Study questions on a nanobody and a helical target

A tryptophan on a helix is the most distinctive residue of this site, a broad aromatic surface with a glutamate, a histidine, leucines and several arginines around it. The target is valyl-tRNA synthetase from Betaproteobacteria, possibly only one domain of it. The binder is a nanobody, numbered here straight along its chain. Structures and binding changes alike are a computational model's predictions; nobody has observed them in an experiment.

Target sequence: MNRAFLLAVTLAVSAPDVMAQEVSEGVKRACRSTADQTARTIAYAKRAKLDPASQVRKVADSWLEGVQTHMLLSASRADHLSEGELAALGYSYCVERRPTNVR
Starting binder, the first baseline: QVQLQESGGGLVQAGGSLRLSCAASGSISDGDIVGWYRQAPGKQREFVAISEGEDTLYAGSVKGRFTISRDNAKNTVYLQMNSLEPEDTAVYYCNVFKGSNRYWGQGTQVTVSA

Structure prediction before any mutation:
């Protein structure tokens, strides 16, 4: 199977249509930034023996602060989560809980 | 759309206990993040305790003394406060994250005298 056939098959999958309907680039950017920055701060706080909840700077937005709060709770439950794993679950939660009227 | 009303605040001597309640006008489910925050005079509002499902998290200053709990059947969130200190004096606010929205109660005053 050559690379040209793989590209054509990929384009035939309906995944782009689902993503385009549900998630805007603005939402993806906000979720990625919030999840990555929060996960980095939590990971740093744990290495530094600091309280992660005191180190996370709250975003002034109810949706995104909810994401940060969820990530803090997840990290307290599961000490073994890597920074990358925490960021990934934060991003997924962020997209799932986005405001219904945000494009 | 969710209205929250706190109760149970008051004046108590240091070492005493209080139990705060927060009645919600709408349903509270395990997927909702519930919490208590407080604001002392001249200070920013700070996190006290939060809960999501069976997960809980406490501010370091209250860990071991305060316990958050909830009764989803009654749409009520509780904060049991033991071994109270004068530094715990503040207005205590109930908070719920539901979906992408955040809801606050009006607050209840807790005053701990030396």
């Amino acid at each position: 199977m050559n690379r040209a056939f793989l590209l054509a098959v990929t384009l035939a999958v309906s995944a782009p249509d689902v993503m385009a309907q549900e998630v805007s680039e603005g939402v993806k950017r906000a979720c990625r930034s919030t999840a990555d920055q929060t996960a980095r701060t939590i990971a740093y706080a744990k290495r530094a023996k600091l309280d992660p909840a005191s180190q996370v700077r709250k975003v002034a937005d109810s949706w995104l602060e909810g994401v940060q709060t969820h990530m803090l709770l997840s990290a307290s439950r599961a000490d073994h989560l890597s920074e990358g794993e925490l960021a990934a679950l934060g991003y997924s939660y962020c997209v799932e809980r986005r405001p219904t009227n945000v494009r | 759309q969710v209205q929250l009303q706190e109760s149970g605040g008051g004046l108590v001597q240091a070492g005493g206990s209080l139990r705060l309640s927060c009645a919600a006008s709408g349903s509270i489910s395990d997927g909702d993040i519930v919490g208590w925050y407080r604001q002392a005079p001249g200070k920013q509002r700070e996190f006290v305790a939060i809960s999501e499902g069976e997960d809980t998290l406490y501010a370091g200053s209250v860990k071991g003394r305060f316990t958050i709990s909830r009764d989803n059947a009654k749409n009520t969130v509780y904060l049991q406060m033991n071994s109270l200190e004068p530094e715990d004096t503040a207005v205590y606010y109930c908070n719920v994250f539901k979906g992408s929205n955040r809801y606050w109660g009006q607050g209840t005053q807790v005053t701990v005298s030396a």

The tryptophan is the target's Trp63. Near it lie the target's Glu65, His70, Leu72, Leu73, Arg77, Arg97 and Arg98. Each candidate below is compared with the baseline, which is the best design so far.

1. I'd welcome your opinion on whether p.Glu52Ile, in CDR2, pushes the predicted affinity of the binder up or down. Result: Down, by a large margin in the prediction, so the baseline keeps Glu52. In the baseline, Glu52 hydrogen-bonds to the target's His70 and rests against it. With Ile52 the model finds no placement it trusts. A likely reason is that isoleucine's nonpolar side chain cannot replace that hydrogen bond.

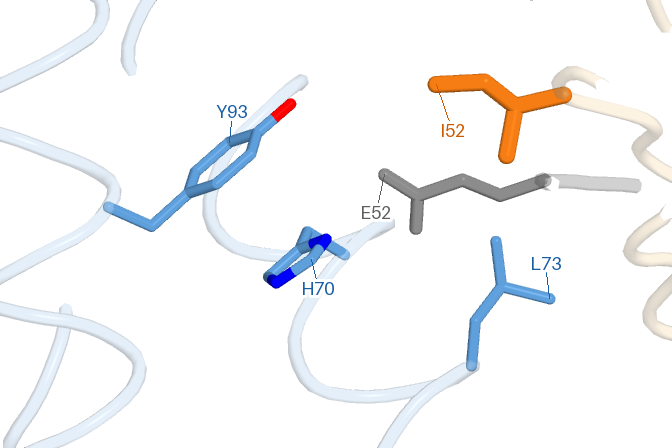
Close-up of p.Glu52Ile, with the old side chain in gray, the new one in orange and the target's His70, Leu73 and Tyr93 in blue. Here and below, any dashes link polar atoms that lie close in one sampled model; a bond that most other predictions lack is treated as absent in the text.

2. Following p.Asn101Asp, in CDR3, how does the binder compare with the baseline in its predicted binding to the target? Result: It is predicted to bind better, and Asp101 joins the baseline. Asn101 makes only slight contact with the target's Ser62, and Asp101 does the same. The edit adds a negative charge, but the contacts do not explain the gain.

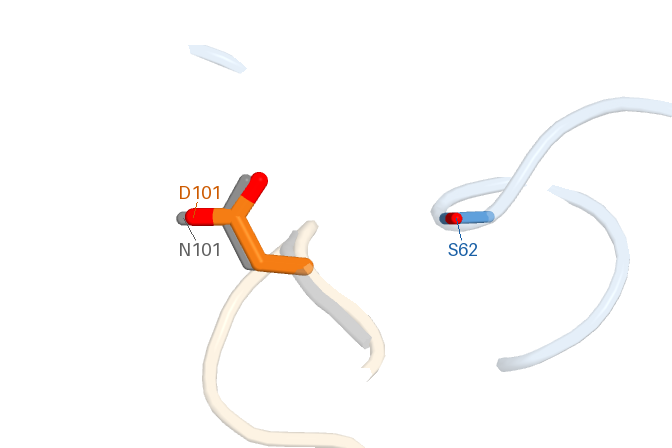
Close-up of p.Asn101Asp beside the target's Ser62.

3. Does p.Glu52Ser impair the predicted binding of this binder to the target? Result: Yes, severely, according to the prediction, and Glu52 stays. Once more the residue at stake is the one that hydrogen-bonds to the target's His70, and with Ser52 the modelled complex is no longer reliable. Serine is polar, but it is shorter than glutamate and uncharged, so it probably cannot do the same job.

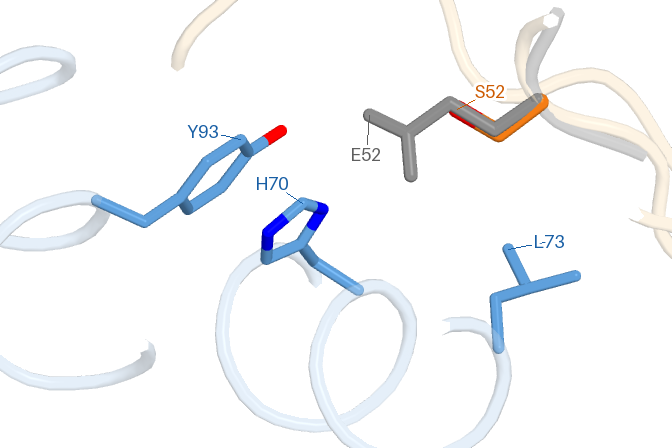
Close-up of p.Glu52Ser, laid onto the earlier design's pose, with the target's His70, Leu73 and Tyr93.

4. I'd welcome your opinion on whether p.Asp55Val + p.Leu57Trp, both in CDR2, pushes the predicted affinity up or down. Result: Down, and the predicted drop is large; neither edit is kept. In the baseline, Asp55 forms a salt bridge with the target's Arg77, while Leu57 sits against the target's Leu72. The pair leaves no dependable pose. Valine has no charge to offer Arg77, which may be part of the problem, but this candidate cannot divide the blame.

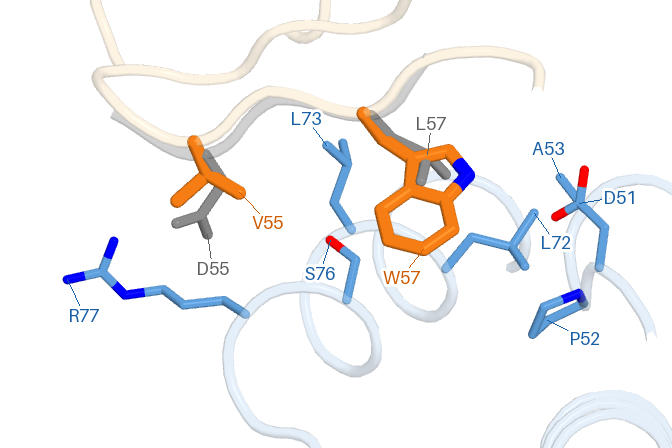
Close-up of p.Asp55Val and p.Leu57Trp, laid onto the earlier design's pose, with target residues including Ala53, Leu72, Leu73 and Arg77.

5. Following p.Ser100Glu, in CDR3, how does the binder compare with the baseline in its predicted binding? Result: It is predicted to bind far worse, and Ser100 remains. Ser100 pairs backbone to backbone with the target's Trp63 and also lies against Trp63 and Pro99. With Glu100 the model cannot settle the complex. The larger, charged side chain probably fits poorly where a small one sat.

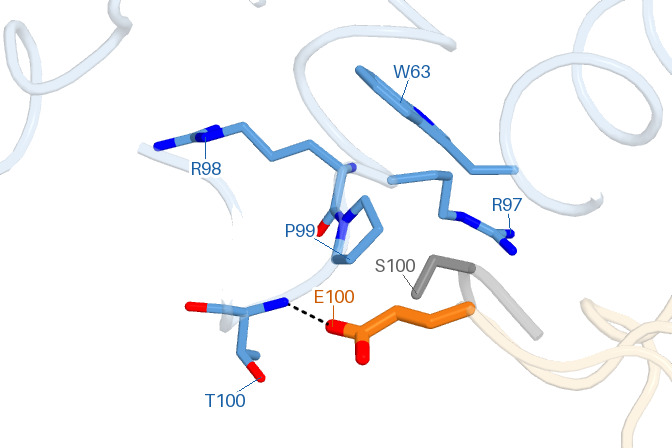
Close-up of p.Ser100Glu, with target residues including Trp63, Arg98 and Pro99.

6. Does p.Phe97Leu + p.Gly99Asp, both in CDR3, impair the predicted binding? Result: Yes, heavily, in the model's estimate, and the baseline is unchanged. Phe97 covers the target's Glu65, Gly66 and Thr69, while Gly99 lightly meets the target's Arg97. No convincing pose survives the pair. Leucine lacks the aromatic ring of phenylalanine, which may matter, but the two edits are not separated here.

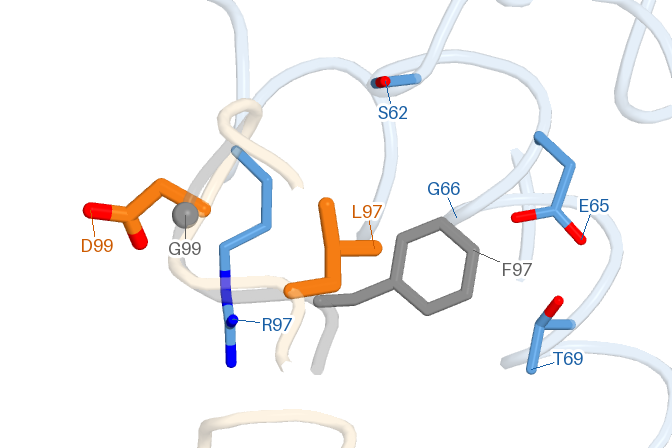
Close-up of p.Phe97Leu and p.Gly99Asp, with target residues including Glu65, Gly66, Thr69 and Arg97.

7. I'd welcome your opinion on whether p.Thr56Ile + p.Gly99Arg, in CDR2 and CDR3, pushes the predicted affinity up or down. Result: Up, the model predicts, and both edits enter the baseline. Residue 56 grazes the target's Leu73 and Ser76 before and after. The visible change is at residue 99, where the arginine side chain hydrogen-bonds to the backbone of the target's Glu96 and Arg98 and lies along Arg97 and Thr100. Those new contacts plausibly help, though the edits arrive together.

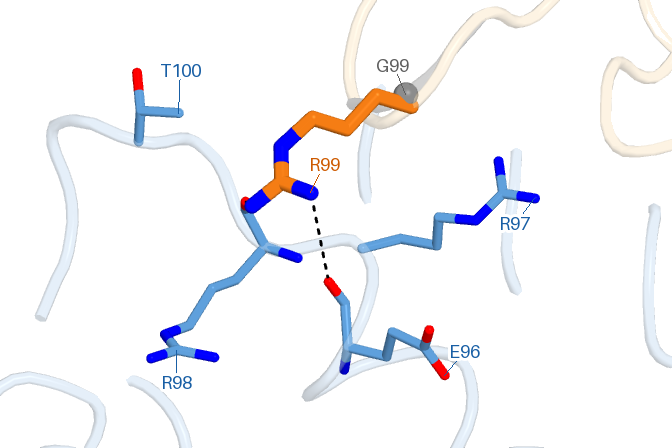
Close-up of p.Gly99Arg, with the target's Glu96, Arg97, Arg98 and Thr100.

8. Following p.Arg99Tyr, how does the binder compare with the baseline in its predicted binding? Result: It is predicted to bind worse, so Arg99 stays. Tyr99 keeps a side-chain hydrogen bond to the backbone of the target's Glu96 and its contact with Arg97. It loses the hydrogen bond to Arg98 and the contact with Thr100. Tyrosine has fewer hydrogen-bonding groups than arginine, which probably accounts for some of the loss.

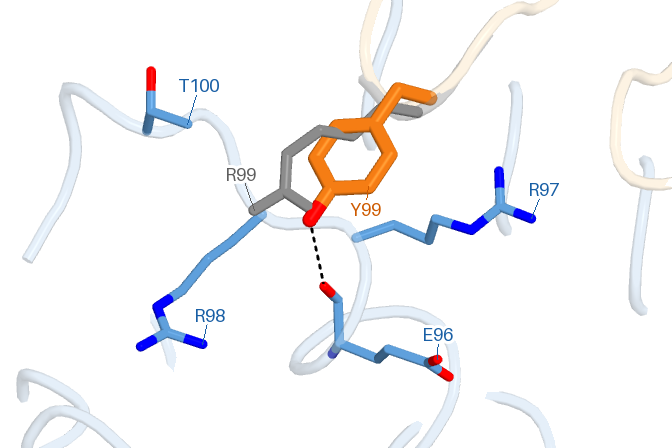
Close-up of p.Arg99Tyr, with the target's Glu96, Arg97, Arg98 and Thr100.

9. Does p.Leu57His + p.Arg99Trp, in CDR2 and CDR3, impair the predicted binding? Result: Yes, and by a wide predicted margin; both edits are dropped. Leu57 lightly touches the target's Ala53, Leu72, Leu73 and Ser76 in this baseline, and Arg99 holds the backbone of Glu96 and Arg98. The double edit yields no trustworthy pose. Histidine is more polar than leucine and tryptophan lacks arginine's charge, but which edit does the damage is open.

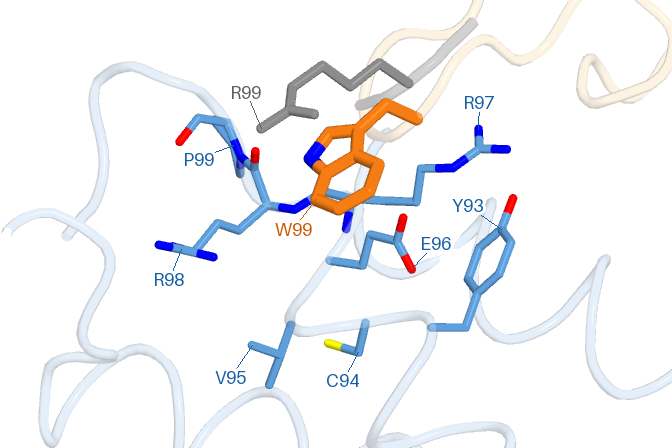
Close-up of p.Arg99Trp, laid onto the earlier design's pose, with target residues including Glu96, Arg97 and Arg98.

10. I'd welcome your opinion on whether p.Ile33Tyr + p.Asp55Gly + p.Phe97Pro + p.Ser100Arg, spread over all three CDRs, pushes the predicted affinity up or down. Result: Down, with a large predicted loss, and none is carried forward. The baseline has Ile33 against the target's Thr69 and His70, Asp55 in its salt bridge with Arg77, Phe97 on Glu65, Gly66 and Thr69, and Ser100 paired with Trp63. The model cannot place the edited binder with confidence. Four contact points change at once, so no single cause can be named.

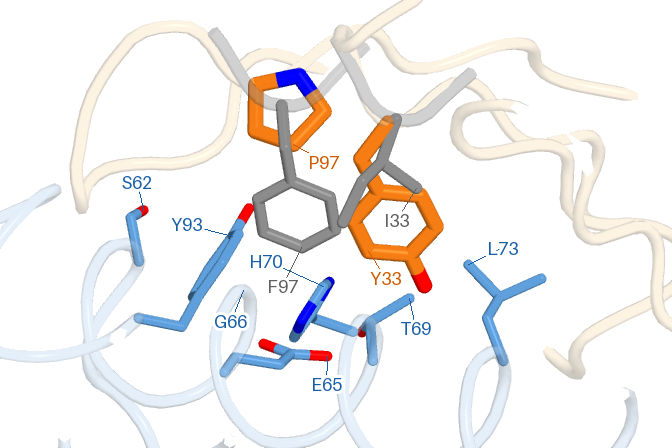
Close-up of p.Ile33Tyr and p.Phe97Pro, laid onto the earlier design's pose, with target residues including Glu65, Thr69, His70 and Leu73.

11. Following p.Ile33Ser, in CDR1, how does the binder compare with the baseline in its predicted binding? Result: It is predicted to bind far worse, and Ile33 stays. This isolates a position from the previous candidate. Ile33 rests on the target's Thr69 and His70, and with Ser33 the predicted pose loses its reliability. Serine is smaller and polar, so it likely gives up the greasy contact that isoleucine supplies.

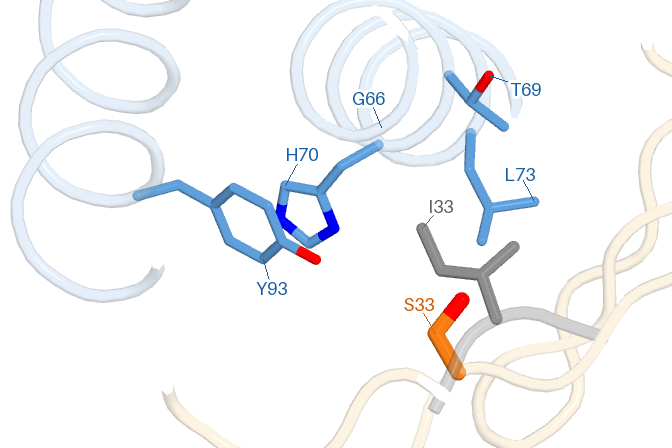
Close-up of p.Ile33Ser, with target residues including Thr69, His70 and Leu73.

12. Does p.Glu52Arg + p.Gly53Asn + p.Phe97Lys + p.Arg102Lys, in CDR2 and CDR3, impair the predicted binding? Result: Yes, drastically, by the model's reckoning, and the baseline stands. Glu52 hydrogen-bonds to the target's His70, Phe97 covers Glu65, Gly66 and Thr69, and Arg102 forms a salt bridge with Glu65; Gly53 has no lasting contact. The edited set gives no firm pose. Reversing the charge at residue 52 and losing the ring at 97 are both plausible culprits, but they cannot be told apart.

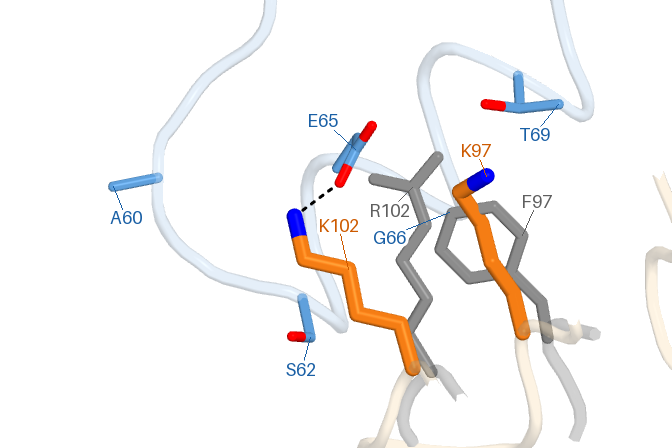
Close-up of p.Phe97Lys and p.Arg102Lys, with target residues including Ser62, Glu65, Gly66 and Thr69.

13. I'd welcome your opinion on whether p.Ile50Val, in CDR2, pushes the predicted affinity up or down. Result: Up, in the prediction, and Val50 joins the baseline. Ile50 sits against the target's Leu73; Val50 keeps that contact and gains Thr69, while the binder's Phe97 gives up its own contact with Thr69. Valine is slightly smaller but still greasy, so it probably suits this spot, though the contacts show an exchange as much as a gain.

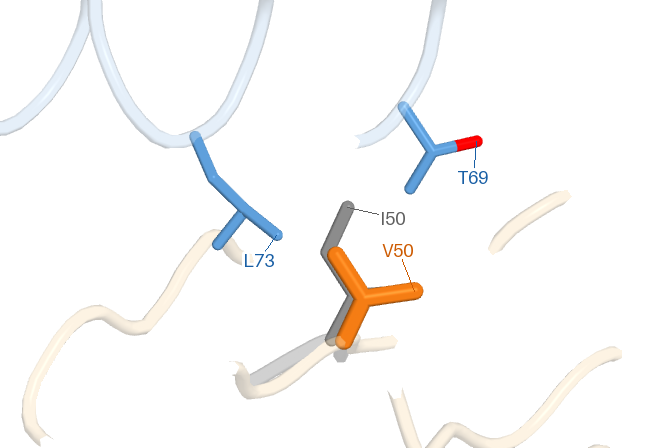
Close-up of p.Ile50Val, with the target's Thr69 and Leu73.

14. Following p.Ser100Lys, how does the binder compare with the baseline in its predicted binding? Result: It is predicted to bind far worse, and Ser100 is retained. Where Ser100 pairs with the target's Trp63 and touches Pro99, Lys100 instead brings its positive charge close to the target's Arg98. Repulsion between like charges is a reasonable inference, on top of the extra bulk.

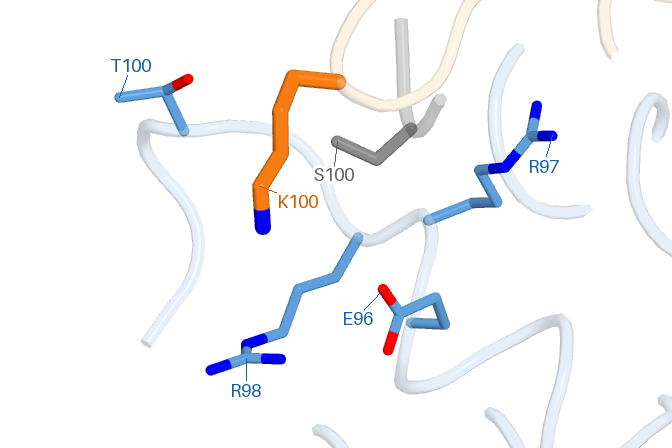
Close-up of p.Ser100Lys, with the old binder laid onto the new pose and the target's Glu96, Arg97, Arg98 and Thr100.

15. Does p.Asp30Asn + p.Gly31Glu + p.Ile56Thr + p.Arg102Phe, across all three CDRs, impair the predicted binding? Result: No, it is predicted to improve, and all four edits are carried forward. Residue 30 has no lasting contact, residue 31 keeps its backbone hydrogen bond to the target's Arg97, and residue 56 still only grazes Leu73 and Ser76. Arg102 trades its salt bridge with Glu65 for Phe102's contact with Ser62, Glu65 and Gly66. Meanwhile Phe97 leaves Glu65 and gains Trp63 and Tyr93, and the backbone of Arg99 gains a hydrogen bond to Arg97. The added aromatic surface may help, but the four edits share the credit.

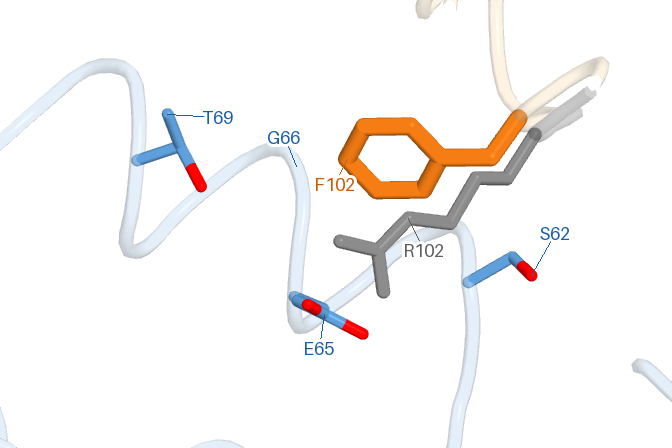
Close-up of p.Arg102Phe, with the target's Ser62, Glu65, Gly66 and Thr69.

16. I'd welcome your opinion on whether p.Asp55Tyr pushes the predicted affinity up or down. Result: Down, the model predicts, and Asp55 stays. Tyr55 still lies against the target's Arg77 but loses the salt bridge with it and the contact with Leu73. Tyrosine carries no negative charge to pair with arginine, which probably explains the loss.

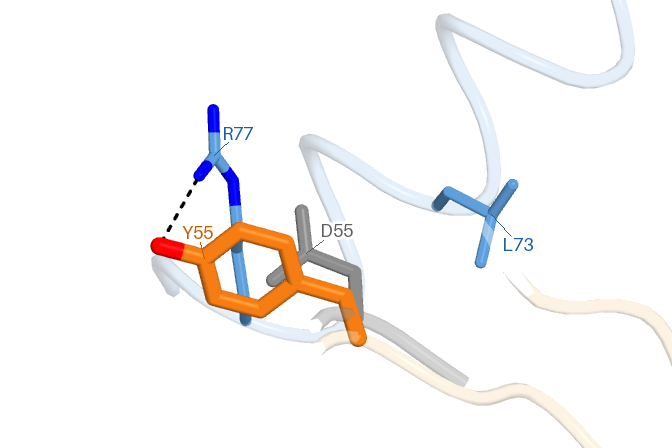
Close-up of p.Asp55Tyr, with the target's Leu73 and Arg77.

17. Following p.Glu31Asn, in CDR1, how does the binder compare with the baseline in its predicted binding? Result: It is predicted to bind comparably, and the baseline keeps Glu31. The hydrogen bond to the target's Arg97 comes from the binder's backbone and is present with either residue, which fits the lack of change.

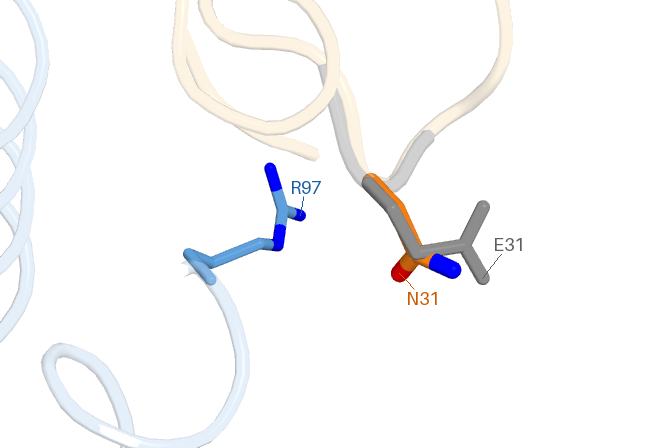
Close-up of p.Glu31Asn beside the target's Arg97.

18. Does p.Leu57Trp, on its own, impair the predicted binding? Result: Yes, and the predicted loss is large, so Leu57 stays. In this baseline Leu57 sits against the target's Leu72 and Leu73, and with Trp57 the model has no pose it can stand behind. Tryptophan is greasy too, so its much greater size is the likelier problem.

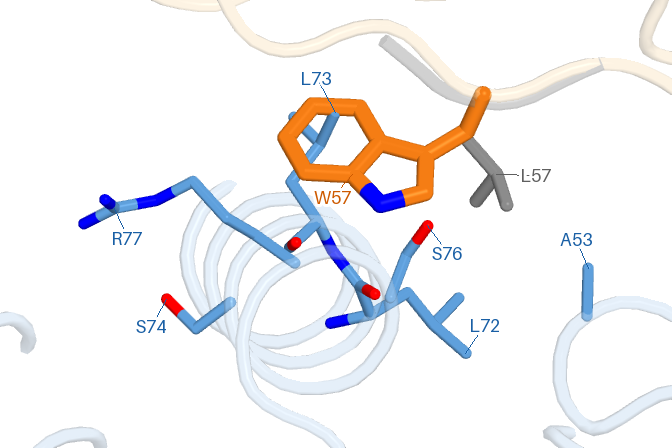
Close-up of p.Leu57Trp, laid onto the earlier design's pose, with target residues including Ala53, Leu72, Leu73 and Arg77.

The best design overall is therefore the baseline set by candidate 15. It is predicted to bind far better than the starting binder, and its modelled interface is confident. It differs from the start by p.Asp30Asn + p.Gly31Glu + p.Ile50Val + p.Gly99Arg + p.Asn101Asp + p.Arg102Phe; residue 56 is threonine again.

Final binder sequence: QVQLQESGGGLVQAGGSLRLSCAASGSISNEDIVGWYRQAPGKQREFVAVSEGEDTLYAGSVKGRFTISRDNAKNTVYLQMNSLEPEDTAVYYCNVFKRSDFYWGQGTQVTVSA

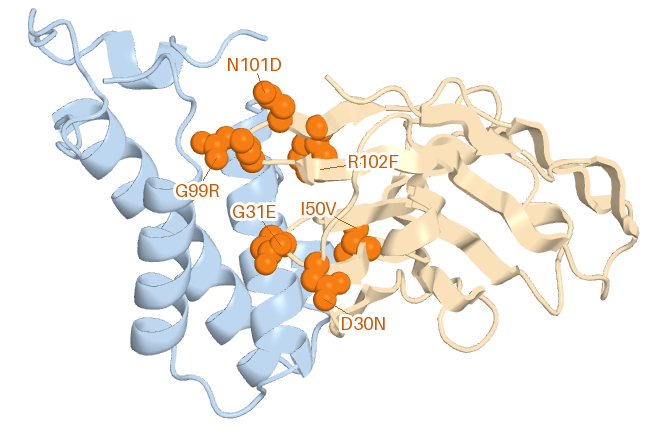
The whole final complex, with the target in pale blue, the binder in pale orange and the side chains that differ from the start as orange spheres.

What does this target want from a binder? The predictions favor a glutamate at binder position 52 to meet the target's His70, and an aspartate at 55 to pair with Arg77. They favor compact greasy side chains at 33, 50 and 57, facing Thr69, His70, Leu72 and Leu73: isoleucine, valine and leucine respectively. At 100 they favor a small serine beside Trp63, since both a negative and a positive replacement are predicted to do great harm.

Other preferences are less certain. Phenylalanine at 97 looks valuable, but its replacements are tried only alongside other edits. Phenylalanine at 102 and arginine at 99 arrive in groups, although arginine at 99 does outrank tyrosine there directly. Aspartate at 101 is favored without a clear reason, position 31 accepts glutamate or asparagine equally, and position 56 is unresolved. The things to avoid, on these predictions, are losing the acid at 52 or 55, putting a polar serine at 33, adding a charged side chain at 100 and forcing tryptophan in at 57.